Scientist: The target is a phage transcriptional regulator from Arsenophonus: MIQPRKYRTTFRHLKAGMSVLHNEEMLKIVKLRKREMTEKGLMYHFDVIGGNGILIGESGTRIYTPKNC

The starting nanobody, numbered sequentially, is: QWQLVESGGGLVQAGGSLRLSCTASGRPISGAILGWYRQTAGNEREWVAYIYPNGNTYYADSVKGRFTISRDNAKNTVYLQMNSLKPEDTAVYYCAALYRLGDDETDPVYLLSWGQGTPVTVSS

In silico complex, binder last:
Amino acid sequence: MIQPRKYRTTFRHLKAGMSVLHNEEMLKIVKLRKREMTEKGLMYHFDVIGGNGILIGESGTRIYTPKNC
Amino acid sequence: QWQLVESGGGLVQAGGSLRLSCTASGRPISGAILGWYRQTAGNEREWVAYIYPNGNTYYADSVKGRFTISRDNAKNTVYLQMNSLKPEDTAVYYCAALYRLGDDETDPVYLLSWGQGTPVTVSS
């Protein structure tokens, strides 16, 4: 299988302008909406391009990015 | 990309019924938690109902017994059947999807998406 090049990072390192890979689609981070401490840890909520999407994960949760964010 | 589009709203008399639909494109709804919210002018969005991937449903007290949420994964659509409508049910209704992403059940990443809303007016 030929796959785009991807790099692993975590939610706490995501910043506006970066892209993340999901199911062969890229979601572009618009801004950090909030961080919220929960029983599962510090949850990051990012607005993403697509208008109505919020990407959510714990601070240390792994996620992939292309090398060209 | 992926979108949620609501339909089925409109004007109905008190005691009547409406069926709202929300169709997802670009992404299957199987595996997502789906829900409906509603909002009146000047107020926060109010939760109405959820349906889980396993079919379990949950309702706000204000709609229990009158509203039914259901899903049709083959049509990529979630429904809200609204019966015995009251003027207090007047609002813009939004569907929402919470997707669990990732390669492994132990590394949860979620994507919450909203539709654009469909207005419902219940007159007396």

All structures and binding effects here are computed predictions, not experimental measurements.

For the first round, does L101→D in the binder raise, lower or preserve binding?

Colleague: It lowers predicted binding. L101, in CDR3, rests against target H22, and with aspartate the binder cannot be placed reliably. A short, charged side chain probably replaces that packing poorly, so leucine stays.

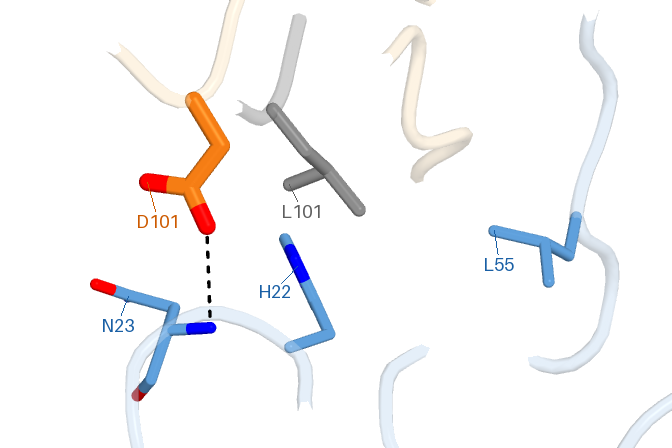
L101→D near target H22, N23 and L55, with the old side chain gray, the new one orange and target residues blue. Only one of the repeated predictions is pictured each time, with dashes for its possible hydrogen bonds; some don't hold up in repeat predictions, and the text doesn't count them.

Scientist: Should the V109→Q variant bind worse than the running best?

Colleague: Yes, it is predicted to. V109 in CDR3 lies against target F11 and L55, while the variant has no dependable pose. A polar amide plausibly suits those hydrophobic neighbours less well. Valine stays.

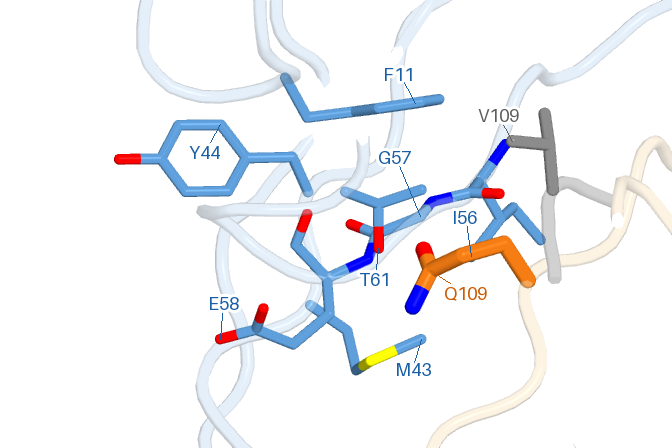
V109→Q laid onto the earlier design's pose, with target residues including F11, I56 and T61.

Scientist: Is G102→N worth pursuing for binding?

Colleague: Yes, it should bind better, and it becomes the running best. This CDR3 glycine has no lasting contact, and asparagine only grazes target H22. Elsewhere, binder L101 gains a backbone hydrogen bond to H22, binder D107 meets target T61, and binder S113 hydrogen-bonds to the backbone of target G51. Binder V109 and W114 lose their packing on target L55 and N52, respectively. The benefit may come from the loop settling differently.

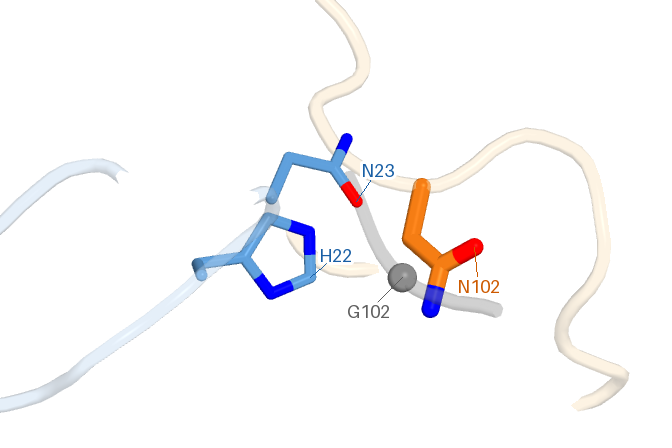
G102→N beside target H22 and N23.

Scientist: Any binding benefit from P108→L?

Colleague: None, it's a predicted liability. P108 only brushes target I56, G57 and T61, yet leucine leaves the binder's placement uncertain. Proline's rigid ring may help shape CDR3, and it is kept.

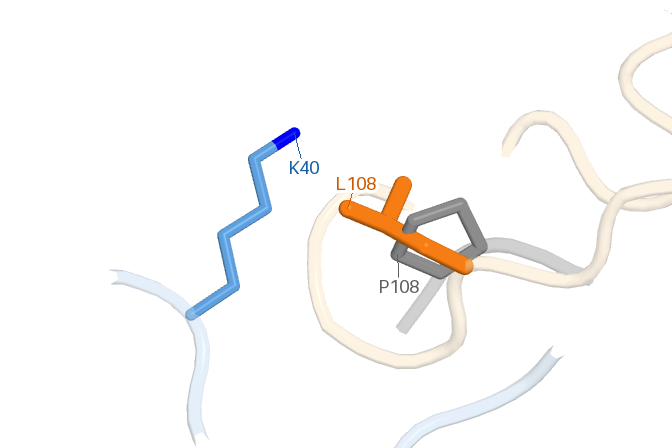
P108→L with target K40.

Scientist: How does the N102→L substitution alter the interaction?

Colleague: The modelled interaction is diminished, so asparagine stays. It touches target H22 only lightly, and the leucine variant gives no trustworthy pose. Since asparagine beats both glycine and leucine, its polarity or backbone preferences may suit this loop.

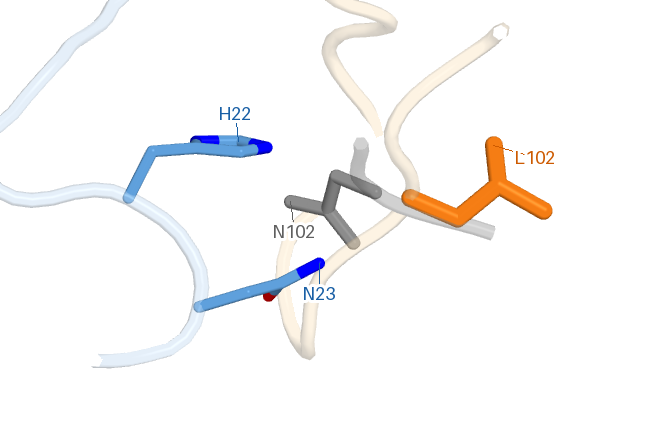
N102→L beside target H22 and N23.

Scientist: Would D107→N together with Y110→L hurt how this binder sticks?

Colleague: No, the pair should help, actually, and both join the running best. Binder residue 107 loses its charge and goes from packing against target T61 to skimming it. Residue 110 keeps its main-chain hydrogen bond with target I56. These contacts don't explain the gain, and neither substitution can be credited alone.

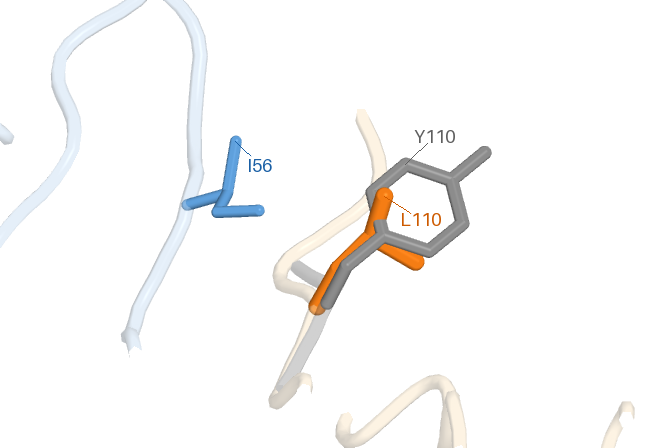
Y110→L beside target I56.

Scientist: Does R27→K raise, lower or preserve binding?

Colleague: It roughly preserves predicted binding, so the running best stands. R27 in CDR1 forms a salt bridge with target E25, whereas lysine merely grazes target H22. Binder Q1 also loses contact with target G50. The salt bridge seems to contribute little.

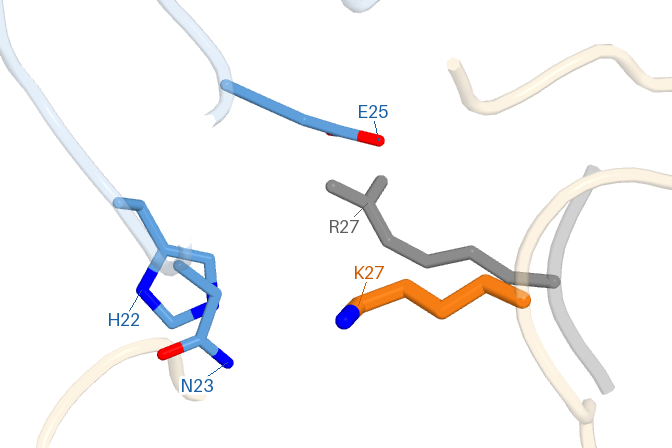
R27→K near target H22, N23 and E25.

Scientist: Should R27→F bind worse than the running best?

Colleague: No, it should bind about the same, and arginine stays. Phenylalanine gives up the bridge to target E25 and finds no stable partner. Binder W2 picks up target L27, while binder Q1 leaves target G50. Even the positive charge at binder position 27 appears dispensable.

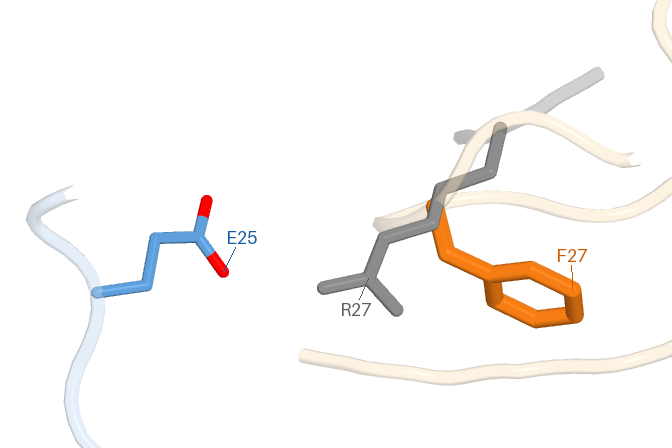
R27→F with target E25.

Scientist: Is the L101→Q variant worth pursuing?

Colleague: No, it is predicted to bind far worse and is dropped. Leucine packs against target H22 and makes a backbone hydrogen bond to it. Glutamine still packs there and hydrogen-bonds to target H22 and N23. Added polar contacts apparently cannot make up for losing a hydrophobic side chain.

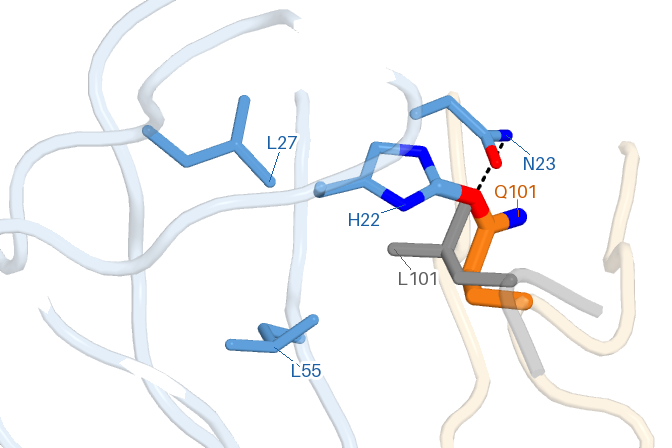
L101→Q among target H22, N23, L27 and L55.

Scientist: Any binding benefit from P108→N with L111→W?

Colleague: None, the pair is a large predicted liability, and neither is kept. Binder N108 brushes the same residues as proline. L111, which in the running best sits against target L27, becomes a tryptophan spread over target V48, G51, G53, I54 and L55. Binder N107 gains packing and a hydrogen bond with target R62, and binder L110 packs against target I56. However, binder Q1 loses target G50, and binder R27 loses its salt bridge. Extra bulk or a looser loop could be responsible, but this round cannot separate them.

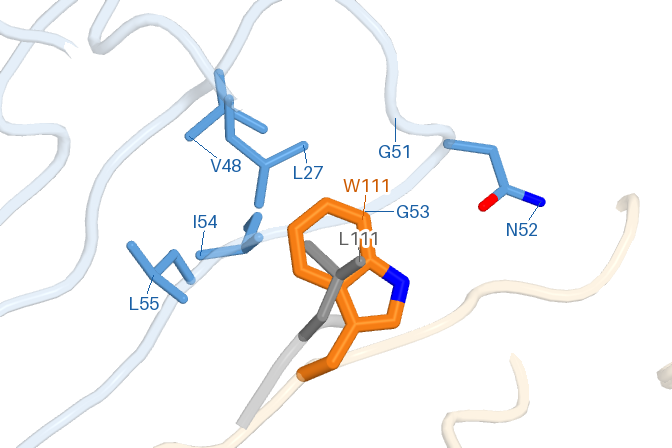
L111→W with target residues including L27, V48, G53 and L55.

Scientist: How does L101→K alter the interaction?

Colleague: It is sharply diminished in the prediction, so leucine remains. No reliable pose emerges to compare with leucine's packing and backbone bond at target H22. Positive charge seems no more welcome here than aspartate's negative one.

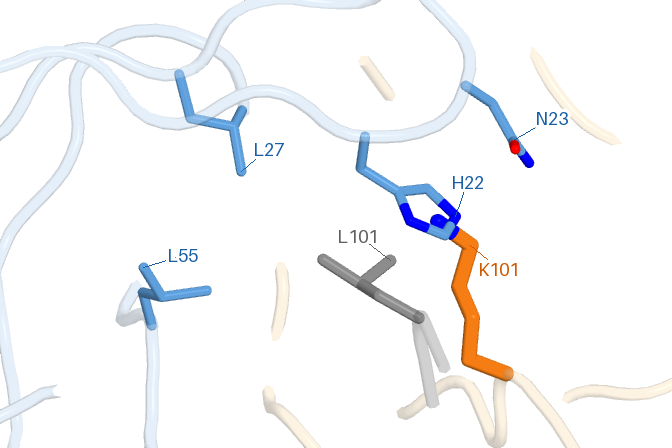
L101→K laid onto the earlier design's pose, near target H22, N23, L27 and L55.

Scientist: Would L111→G hurt how the binder sticks?

Colleague: Yes, it's predicted to hurt badly, and leucine is retained. Glycine removes the side chain that meets target L27, and the binding geometry becomes uncertain. Lost hydrophobic packing and a floppier backbone are both plausible causes.

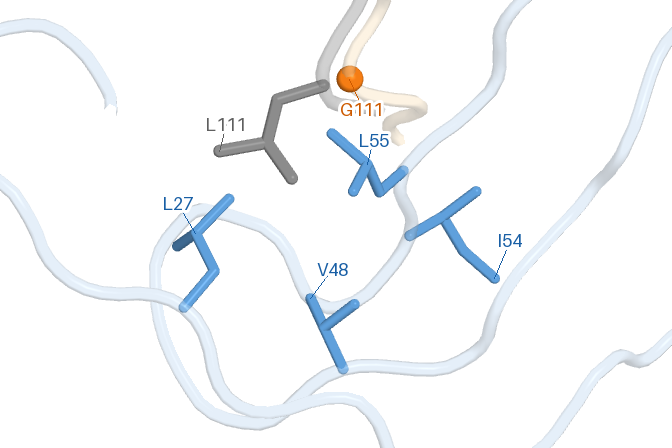
L111→G near target L27, V48, I54 and L55.

Scientist: Does L101→E raise, lower or preserve binding?

Colleague: It greatly lowers predicted binding and is discarded. Leucine's hold on target H22 gives way to an unresolved placement. Aspartate, glutamine, lysine and glutamate all lose here, which suggests a need for nonpolar packing.

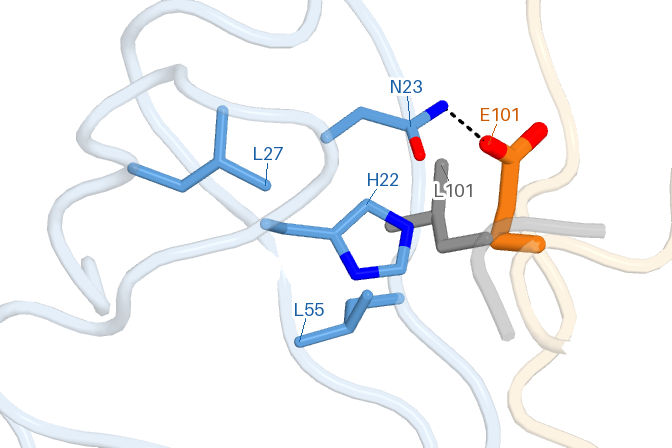
L101→E among target H22, N23, L27 and L55.

Scientist: Should L112→D bind worse than the running best?

Colleague: Yes, it is expected to be far worse, so L112 stays. Its backbone hydrogen-bonds with that of I54, in a target strand, while the variant has no convincing pose. Aspartate could make the same bond in principle, but it favors strands poorly and would put charge beside hydrophobic residues, which may explain the loss.

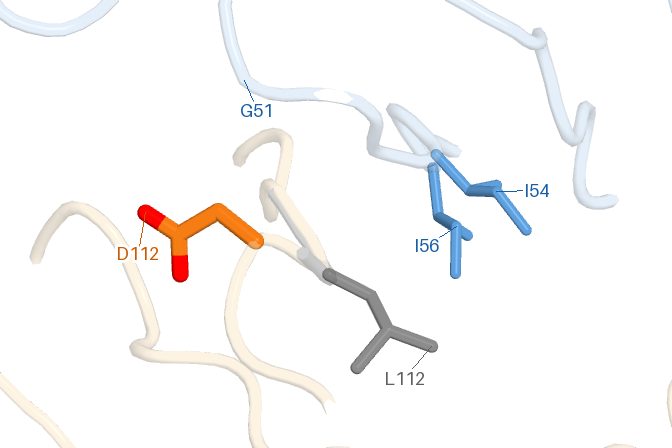
L112→D near target G51, I54 and I56.

Scientist: Is R27→N with L101→V worth pursuing?

Colleague: No, predicted binding is worse, and neither is carried forward. Binder N27 loses the bridge to target E25, while V101 keeps the packing and backbone bond with target H22. Binder Q1 and V109 gain contacts with target E25 and L55, respectively. The earlier tolerance at position 27 makes the shorter valine the likelier cause, though it isn't tested alone.

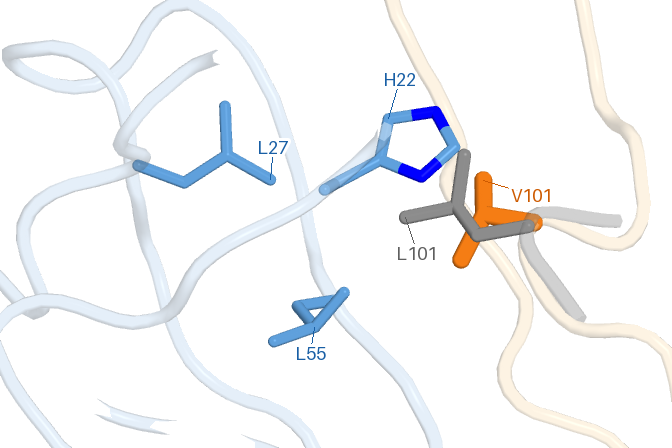
L101→V near target H22, L27 and L55.

Scientist: Any binding benefit from T106→E?

Colleague: Yes, a large predicted benefit, making this the running best. Neither threonine nor glutamate at this CDR3 position holds a target contact. Elsewhere, binder framework residue W2 gains packing against target G50 and G51, plus a main-chain hydrogen bond with G51. The effect may be indirect, and the contacts don't show how glutamate produces it.

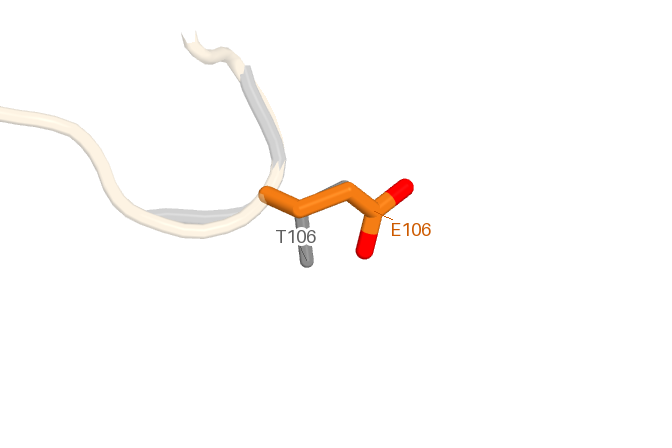
T106→E, with no target residue close enough to be drawn.

Scientist: How do R100→P and L110→Y together alter the interaction?

Colleague: The modelled interaction is greatly diminished, so both are dropped. Binder position 100 has no steady partner either way, and 110 keeps its backbone bond with target I56. Binder N107 gains packing on target T61, but binder W2 loses its contacts with target G50 and G51. Proline may distort the loop, or tyrosine may fit less well; their effects aren't separated.

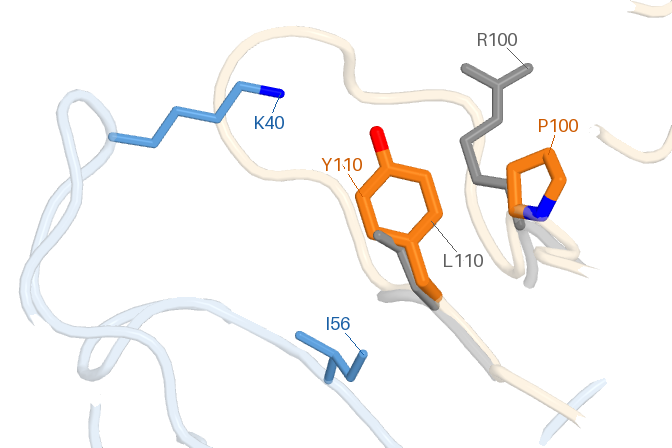
L110→Y and R100→P, with target K40 and I56.

Scientist: Which design is best overall, and what does this target want from a binder?

Colleague: The best carries G102→N, T106→E, D107→N and Y110→L. It has a confidently modelled interface and is predicted to bind far better than the start: QWQLVESGGGLVQAGGSLRLSCTASGRPISGAILGWYRQTAGNEREWVAYIYPNGNTYYADSVKGRFTISRDNAKNTVYLQMNSLKPEDTAVYYCAALYRLNDDEENPVLLLSWGQGTPVTVSS

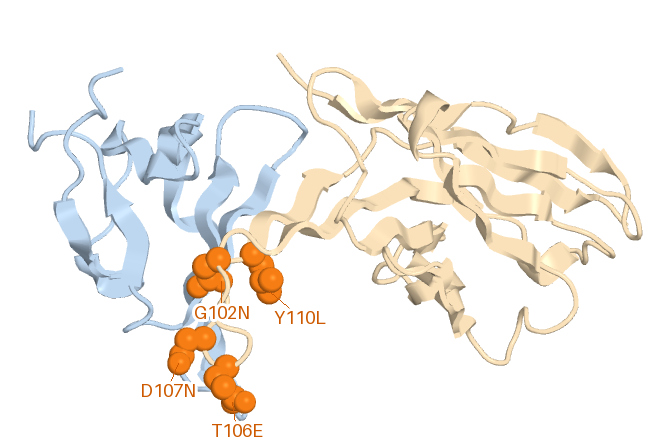
The final complex, with the target pale blue, the binder pale orange and side chains that differ from the start as orange spheres.

The predictions favor a CDR3 that pairs backbone to backbone with a target strand, binder L110 with target I56 and binder L112 with target I54. Binder W2, S113 and W114 add hydrogen bonds to the target loop around G51. Hydrophobic side chains supply packing: binder L101 on target H22, V109 on target F11, L111 on target G53, and L112 on target I54 and I56.

Around that core, they favor asparagine at binder position 102, glutamate at 106, proline at 108, and N107 with L110 as a pair, while position 27 tolerates lysine or phenylalanine. They disfavor polar or charged residues at 101, glutamine at 109, glycine at 111, aspartate at 112, and leucine at 102 or 108. Tryptophan at 111, proline at 100 and valine at 101 are suspect, though each loses only alongside another substitution.